The target is an XRE-family transcriptional regulator from Desulfovibrionaceae, and the sequence used may be a single domain of it. The site consists mainly of two helices and the short loop that joins them.

Target sequence: MDDILLKLGKRIREFRKENGLSQSQLAEKAGLNDKYLGEVERGSNNISIKNLGQIAAALEVETFELLDGSHEYEVDRKELVQKLHKIIESASDEELCAIYGFASDIVN

The binder is an antibody Fv with this starting sequence: VH: QVQLVESGGGLIQPGGSLRLSCAVSGFTISDNYMTWVRQAPGKGLEWVSVIFTTGRTRYADSVVGRFTISRDNSKNTLYLQMNSLRAEDTAVYYCASFDNGAEVPNGFHYWGQGTLVTVSS VL: DIQMTQSPSTLSASVGDRVTITCRASQSIENRLAWYQQKPGKAPKLLIYDASTLQSGVPSRFSGSGSGTEFTLTISSLQPDDFATYYCQQLYGLPPYTFGQGTKVDIK

Backbone model:
């Protein structure tokens, strides 16, 4: 079961612990009430966009990192390069131009 | 029953590379902070690196840029890739873990037995 | 970085003695201090966390006290099993999680 409020609360707790902050310390730093933060972490309060932004700022992360459940990627460089080669080899001329433009902007 | 088992230590020349492994049983490593601590012969404990549950990593200044902590969650195994090794890196290397249940990191509750890395000409 | 200084570096004691080891932090670390015991050829063993909380399975003759910058580990009546090296460690905020230099407790 995927409850966005439960996932958000878990992410906030993970980043809070990483920063070495108790719930009350994070609440103080974010300018929020202790009880409110506890409810948010348990997924029992529908957090406002404003309060989410204050929590993200206090944790020194971007708001999307709190919403995005993506974890680290373990990068296998050889495998990734091979997958990119297959994409390039199968792409049309128009697709290659788009890919090159995007990749050139990222790399350069 | 929690068990952490390091391997991969040995004798290496300065400038060389070595990868340490820590096989974990009794808990899921992605749910806990995993860390490396080292102890030079006859010396005290030195924290080396941590990987958080978020996947973010931190390093001691003495190893940053040379060492990389990583994990393979499917094998429940922690790694330390050590590059550009120096004589000063000679130590027993321990993997260790925090207790995930604590509100904040409060101590290393689980330790492996250690693996010796010797960097010598 | 937060520096941790233990004293004494070594001490000699007899079975039954009360032993006190001190640890000083270069700045306040609240109660974010752990104590470890290490015997030759073995990994460290956690004794105390959060400055004063005894880890499960650790004998009640061990106790910890202090907060802020000054902390003590006390062994109320030294036993033969207690001859070892003891380390304090701070876990305040973000890494590094700095150890003290250690205190060796030798038999008199």
């Amino acid at each position: 079961m995927d409850d966005i409020l439960l996932k958000l609360g878990k992410r906030i707790r993970e980043f809070r612990k990483e920063n070495g902050l108790s719930q009350s310390q994070l609440a103080e730093k974010a300018g929020l009430n202790d009880k409110y933060l506890g409810e948010v972490e348990r997924g029992s309060n529908n957090i406002s966009i404003k309060n989410l932004g204050q929590i993200a700022a206090a944790l020194e992360v971007e708001t999307f990192e709190l919403l995005d459940g993506s974890h680290e990627y373990e990068v296998d460089r050889k495998e990734l390069v091979q997958k990119l080669h297959k994409i390039i080899e199968s792409a049309s001329d128009e697709e290659l131009c788009a890919i090159y433009g995007f990749a050139s902007d990222i790399v350069n | 029953q929690v068990q952490l088992v390091e391997s991969g230590g040995g004798l290496i020349q300065p400038g060389g590379s070595l990868r340490l492994s820590c096989a974990v049983s009794g808990f899921t490593i992605s749910d806990n902070y995993m860390t490396w601590v080292r102890q030079a012969p006859g010396k005290g404990l030195e924290w080396v690196s941590v990987i958080f549950t978020t996947g973010r990593t931190r390093y001691a200044d003495s190893v940053v840029g040379r060492f990389t902590i990583s994990r393979d969650n499917s094998k429940n195994t922690l790694y330390l890739q050590m590059n550009s090794l120096r004589a000063e890196d000679t130590a027993v290397y321990y993997c260790a873990s925090f207790d995930n249940g604590a509100e904040v990191p409060n101590g290393f509750h689980y330790w492996g037995q250690g693996t010796l890395v010797t960097v010598s000409s | 970085d937060i520096q941790m200084t233990q004293s004494p570096s070594t001490l000699s004691a007899s079975v039954g003695d009360r032993v006190t080891i001190t640890c000083r932090a270069s700045q306040s670390i609240e109660n974010r201090l752990a104590w470890y015991q290490q015997k030759p050829g073995k990994a460290p063993k956690l004794l105390i966390y959060d400055a004063s909380t005894l880890q499960s399975g650790v004998p009640s003759r061990f106790s910890g006290s202090g907060s802020g910058t000054e902390f003590t580990l006390t062994i109320s009546s030294l036993q033969p099993d207690d001859f070892a090296t003891y380390y304090c460690q701070q876990l305040y905020g973000l890494p590094p999680y700095t150890f003290g230099q250690g205190t060796k407790v030798d038999i008199k």

Numbering is sequential along each chain. Binder residues are labelled heavy or light, and all others belong to the target. All structures and effects on binding come from computer prediction, not laboratory measurement. Each mutant is built on and compared with the template, the best design so far.

The first mutant is heavy p.Ile29Val + heavy p.Arg58His. Neither original residue makes steady contact with the target. For this variant, binding is expected to be about on par with the template's, and neither substitution is kept. Heavy His58 grazes Glu18, while heavy Pro105 gains contact with Lys17 and light Leu94 with Glu18, apparently to little net effect.

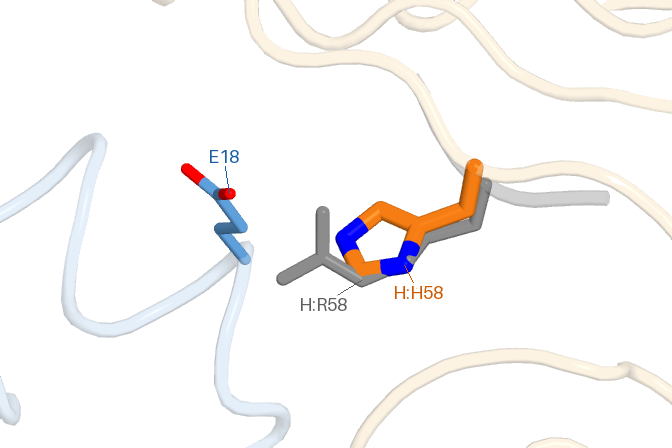
Heavy p.Arg58His is shown near target Glu18, with the old side chain in gray, the new one in orange and the target residue in blue. These views use one predicted model apiece and draw its polar contacts as dashes; the text goes by what most predictions agree on, which may be fewer bonds.

In heavy p.Ile51Leu + light p.Arg32Ser, the isoleucine has no steady target contact, whereas the arginine hydrogen-bonds to Gln25 and the Gly20 backbone. Predicted binding drops, and the template stands. The model cannot place this mutant reliably. Serine is probably too short to reach the arginine's partners, although the heavy substitution may contribute.

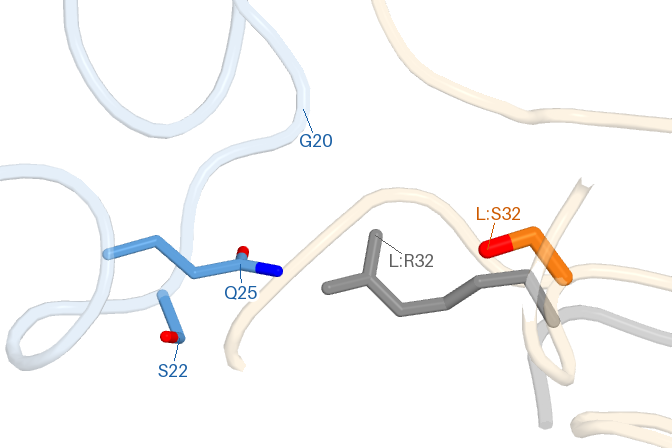
Light p.Arg32Ser is shown with target Gly20, Ser22 and Gln25.

Heavy p.Phe52Trp + light p.Leu94Ile alters residues that rest against Glu18 and Asn19, respectively. The change seems to help predicted binding, and this mutant becomes the template. Both new residues keep those partners, while heavy Tyr33 loses its contacts with Glu18 and heavy Arg56 stops packing against that residue. These contacts do not explain the gain.

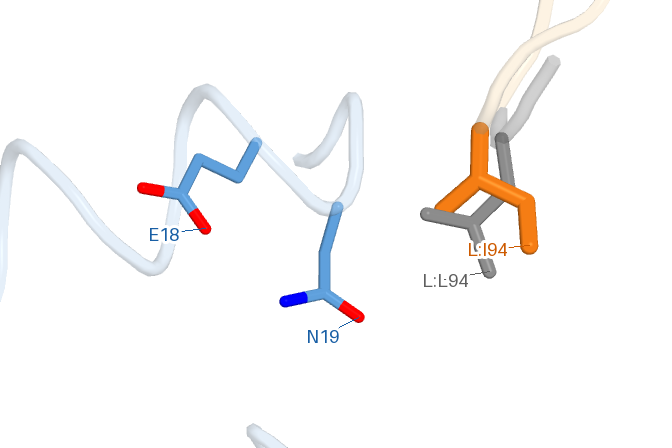
Light p.Leu94Ile is shown with target Glu18 and Asn19.

Heavy p.Tyr33Phe + heavy p.Arg56Tyr replaces a tyrosine lying against Lys17 and an arginine that contacts Phe15 and forms salt bridges with Glu18 and Glu65. Per the model, the pair probably lowers affinity, and it is discarded. No reliable complex emerges. Removing a positive charge from this acidic patch is a plausible cause, though the substitutions are not separated.

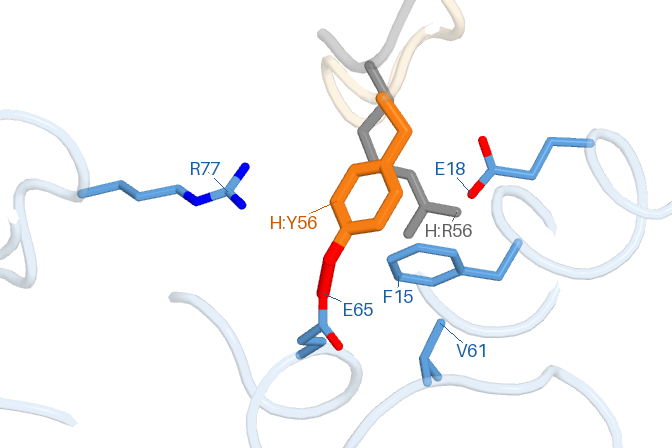
Heavy p.Arg56Tyr is shown with target residues including Phe15, Glu18 and Glu65.

In heavy p.Trp52Phe + heavy p.Ala102Gly, the original tryptophan lies against Glu18 and the alanine backbone hydrogen-bonds to Lys17. Binding is expected to be weaker than the template's, so neither is retained. Both contacts persist, heavy Tyr33 regains its bond to the Glu18 backbone, and heavy Val104 meets Gly20. The contacts do not account for the decline, although glycine may make the heavy CDR3 loop more flexible.

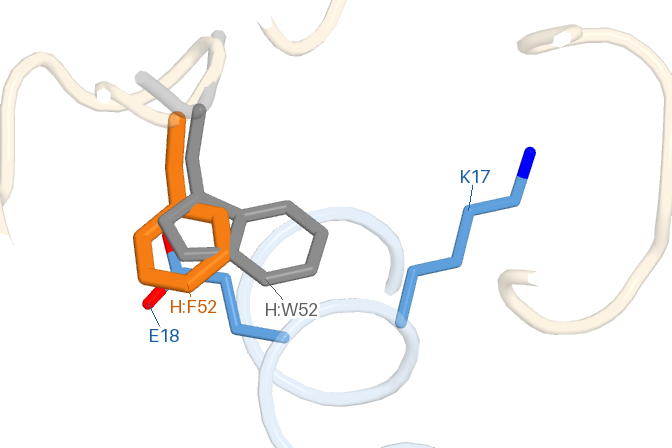
Heavy p.Trp52Phe is shown with target Lys17 and Glu18.

Heavy p.Thr53Phe + heavy p.Thr54Gln changes adjacent threonines. The former touches and hydrogen-bonds to Glu14, while the latter sits against Glu14, Phe15 and Glu18 and hydrogen-bonds to Glu18. Given these substitutions, modelled binding falls, and the template is unchanged. Heavy Phe53 touches Glu14 without a hydrogen bond, and heavy Gln54 contacts Arg11 and bonds to Glu14 in place of Glu18. Short hydroxyl side chains probably fit this helix face better.

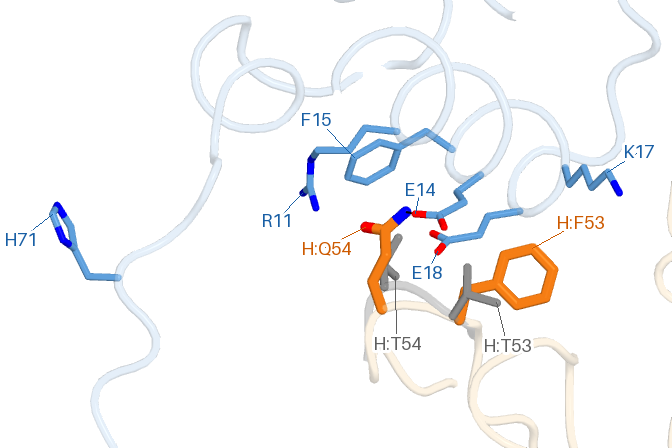
Heavy p.Thr53Phe + heavy p.Thr54Gln is shown with target residues including Arg11, Glu14, Phe15 and Glu18.

Heavy p.Asn100Ile + light p.Arg32Val replaces an asparagine whose backbone bonds to Lys17 and the arginine that bonds to Gly20 and Gln25. The change seems to hurt predicted binding severely and is not kept. The binder's position on the target is uncertain. Valine cannot form the arginine's side-chain hydrogen bonds, and a branched isoleucine might also strain the heavy loop.

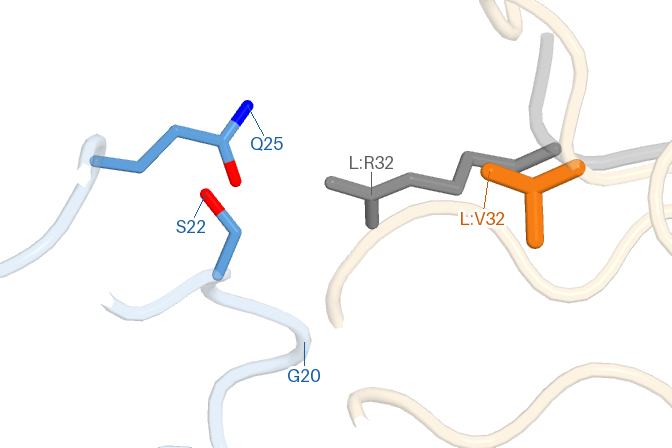
Light p.Arg32Val is shown with target Gly20, Ser22 and Gln25.

Heavy p.Arg56Lys + heavy p.Glu103Gly alters the arginine that meets Phe15, Glu18 and Glu65, and a glutamate that touches Ser22. That glutamate also bonds to the Gln23 backbone and, through its own backbone, to Arg16. Per the model, the pair probably lowers affinity sharply, so the template stays. No dependable bound arrangement results. Lysine keeps the charge but lacks arginine's flat hydrogen-bonding group, and glycine removes a side chain entirely; either could be responsible.

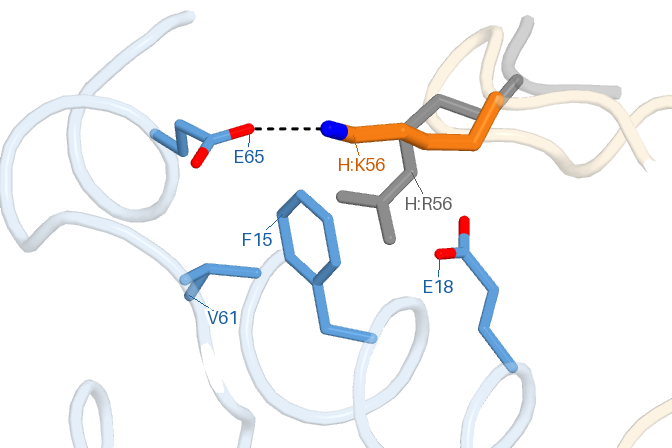
Heavy p.Arg56Lys is shown with target Phe15, Glu18, Val61 and Glu65.

In heavy p.Tyr33Phe + light p.Ile94Leu, the outgoing residues contact Lys17 and Asn19, respectively. Binding is expected to be stronger than the template's, and both substitutions are carried forward. Heavy Phe33 lies against Lys17 and Glu18, heavy Arg56 packs against Glu18 again, and light Leu94 only brushes Glu18 and Asn19. A ring without the hydroxyl may sit better on the aliphatic stems of Lys17 and Glu18, though the leucine could share the credit. The result also points to heavy p.Arg56Tyr as the likelier liability in the earlier pairing.

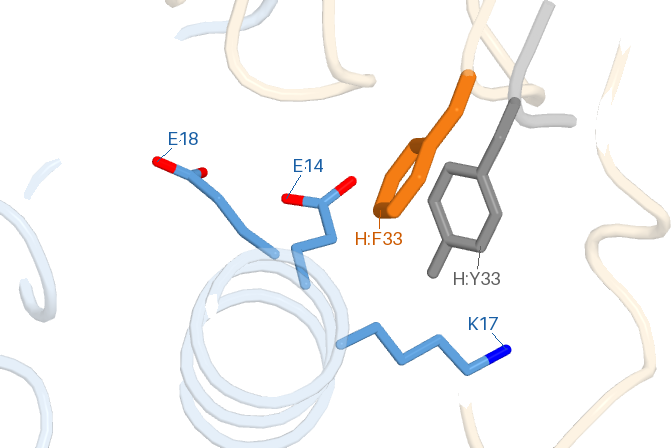
Heavy p.Tyr33Phe is shown with target Glu14, Lys17 and Glu18.

Heavy p.Thr53His + light p.Glu30His replaces hydrogen-bond partners of Glu14 and Gln25, respectively. Predicted binding drops steeply, and the mutant is set aside. The model does not settle on a complex. Histidine rings may be unable to reproduce the geometry of either bond, but the separate effects are unknown.

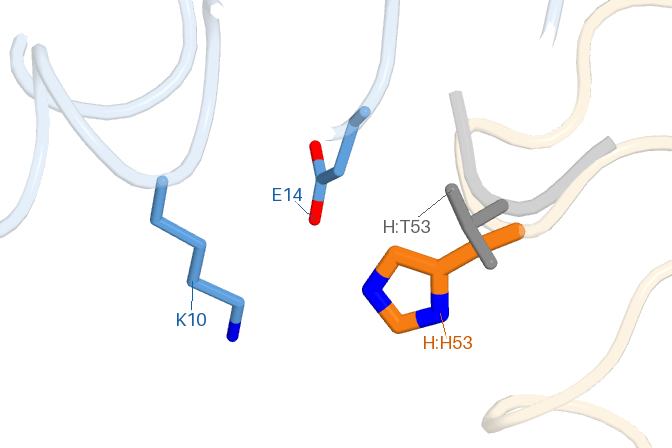
Heavy p.Thr53His is shown with target Lys10 and Glu14.

Heavy p.Trp52Phe + heavy p.Asn100Lys changes the ring against Glu18 and the asparagine whose backbone bonds to Lys17. The change seems to do essentially nothing to predicted binding, and the template is retained. Both contacts survive, plausibly because the smaller ring still covers Glu18 and a backbone bond can tolerate a different side chain.

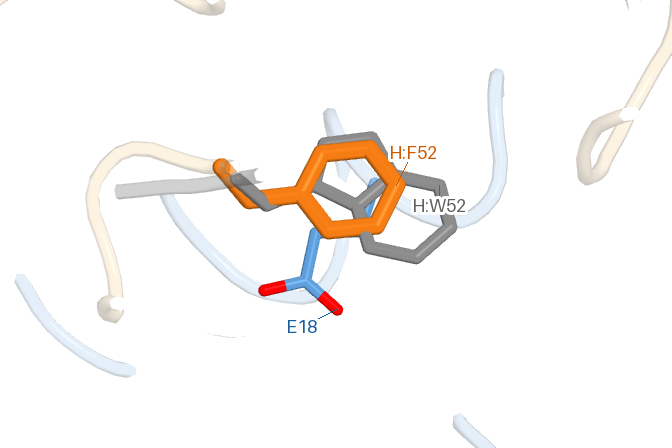
Heavy p.Trp52Phe is shown with target Glu18.

Heavy p.Trp52Phe + heavy p.Phe98Ile pairs the same substitution beside Glu18 with one at a residue lacking steady target contact. Per the model, this probably boosts affinity, and the mutant becomes the template. Heavy Phe52 still rests on Glu18 and heavy Ile98 makes no steady contact, so the contacts offer no explanation. Comparison with the preceding mutant suggests an indirect effect of the isoleucine, perhaps on the shape of heavy CDR3, but does not isolate it.

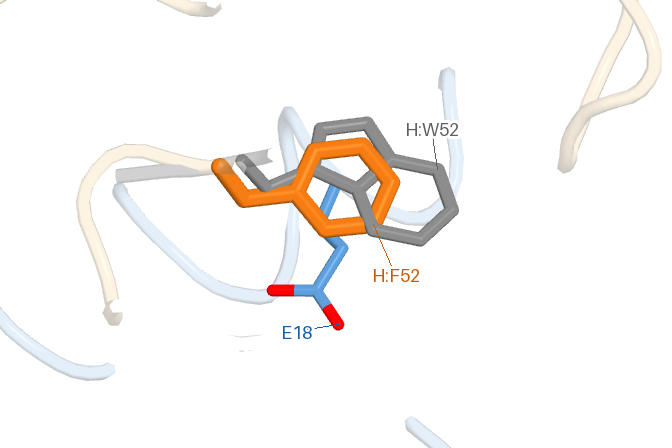
Heavy p.Trp52Phe is shown beside target Glu18.

Heavy p.Ala102Asp + heavy p.Glu103Asp alters the alanine bonded to Lys17 and the glutamate that engages Arg16, Ser22 and Gln23. Binding is expected to be weaker than the template's, and the pair is dropped. The heavy Asp102 backbone bonds to Arg16 instead, heavy Asp103 only skims Arg16, Lys17 and Ser22, and heavy Val104 gains contact with Gly20. The loop appears to shift, with the shorter acid probably unable to reach Gln23.

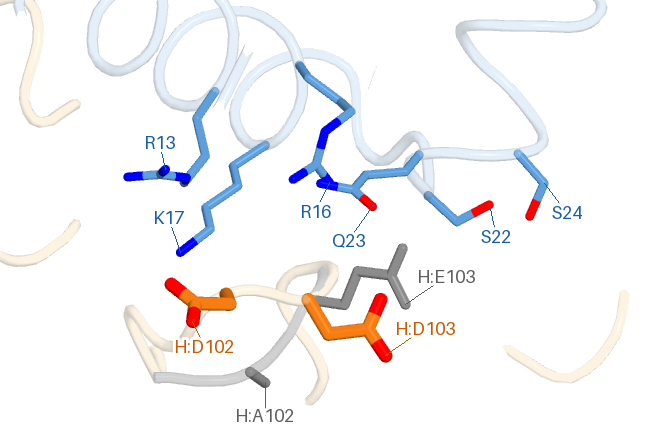
Heavy p.Ala102Asp + heavy p.Glu103Asp is shown with target residues including Arg16, Lys17, Ser22 and Gln23.

In heavy p.Phe52Asn + light p.Gly93His, the original ring lies against Glu18, and the glycine lightly touches Glu18, Asn19 and Gly20. Computed binding falls sharply, leaving the template in place. Heavy Asn52 touches and hydrogen-bonds to Glu18, and light His93 bonds to the Gly20 backbone, but heavy Thr53 loses its bond to Glu14. The new polar contacts probably fail to offset lost aromatic surface or crowding by the histidine.

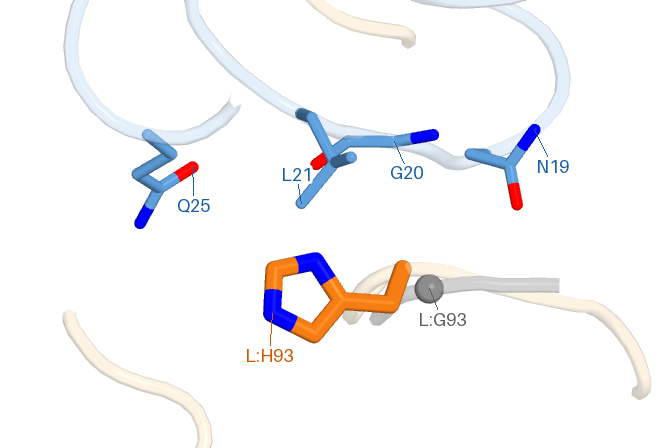
Light p.Gly93His is shown with target Asn19, Gly20, Leu21 and Gln25.

Light p.Arg32Gln + light p.Gly93Ala replaces the arginine bonded to the Gly20 backbone and the same lightly touching glycine. The change seems to hurt predicted binding greatly and is not adopted. Light Gln32 makes no steady target contact, while light Ala93 keeps the glycine's faint ones. The lost arginine bond is the likelier cause, although the added methyl group may also be unfavorable.

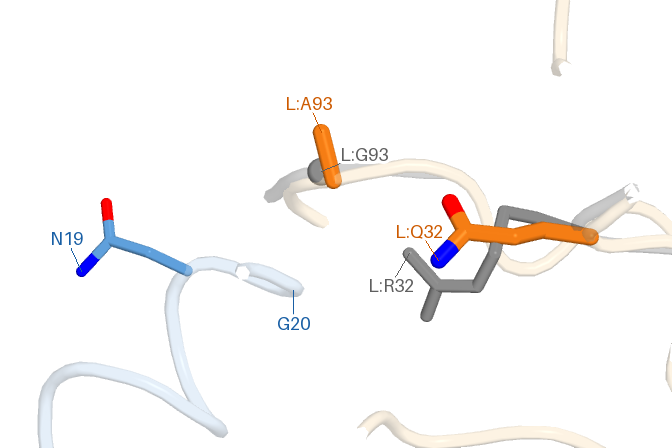
Light p.Arg32Gln + light p.Gly93Ala is shown with target Asn19 and Gly20.

The best design overall is the template produced by heavy p.Trp52Phe + heavy p.Phe98Ile: VH: QVQLVESGGGLIQPGGSLRLSCAVSGFTISDNFMTWVRQAPGKGLEWVSVIFTTGRTRYADSVVGRFTISRDNSKNTLYLQMNSLRAEDTAVYYCASIDNGAEVPNGFHYWGQGTLVTVSS VL: DIQMTQSPSTLSASVGDRVTITCRASQSIENRLAWYQQKPGKAPKLLIYDASTLQSGVPSRFSGSGSGTEFTLTISSLQPDDFATYYCQQLYGLPPYTFGQGTKVDIK

Because heavy position 52 and light position 94 revert, it differs from the start only by heavy p.Tyr33Phe + heavy p.Phe98Ile. It is predicted to bind far better than the starting design, with moderate confidence in the modelled interface.

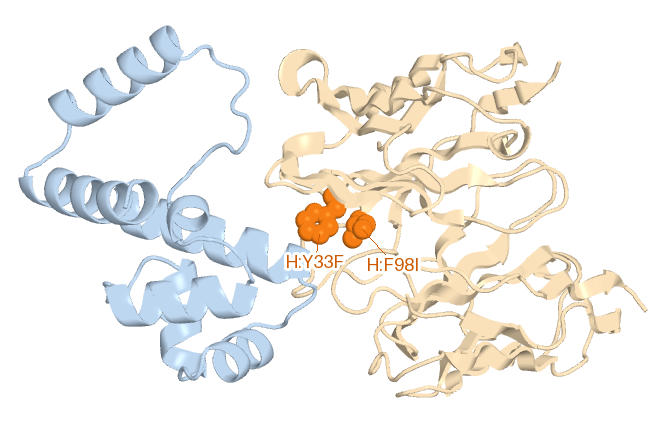
The final complex is shown with the target in pale blue, the binder in pale orange and the side chains of heavy p.Tyr33Phe + heavy p.Phe98Ile as orange spheres.

The predictions favor a binder that surrounds target Lys17 and Glu18, with phenylalanine at heavy 33, an aromatic ring at heavy 52, threonines at heavy 53 and 54 to hydrogen-bond with Glu14 and Glu18, and arginine at heavy 56 for the salt bridge. Heavy 100 and 102 hold Lys17 through their backbones, with asparagine or lysine accepted at the former and alanine preferred at the latter. Heavy Glu103 reaches Gln23, and heavy Ile98 may help indirectly. On the light chain, the favored residues are Arg32 for the target's Gly20 backbone, Glu30 for its Gln25, glycine at 93 and an aliphatic residue at 94.

Since all substitutions come in pairs, these preferences are inferences. The predictions argue against replacing light Arg32 or heavy Arg56, shortening heavy Glu103, or adding bulk at heavy 53 or light 93, as every mutant that does so is predicted to bind more weakly.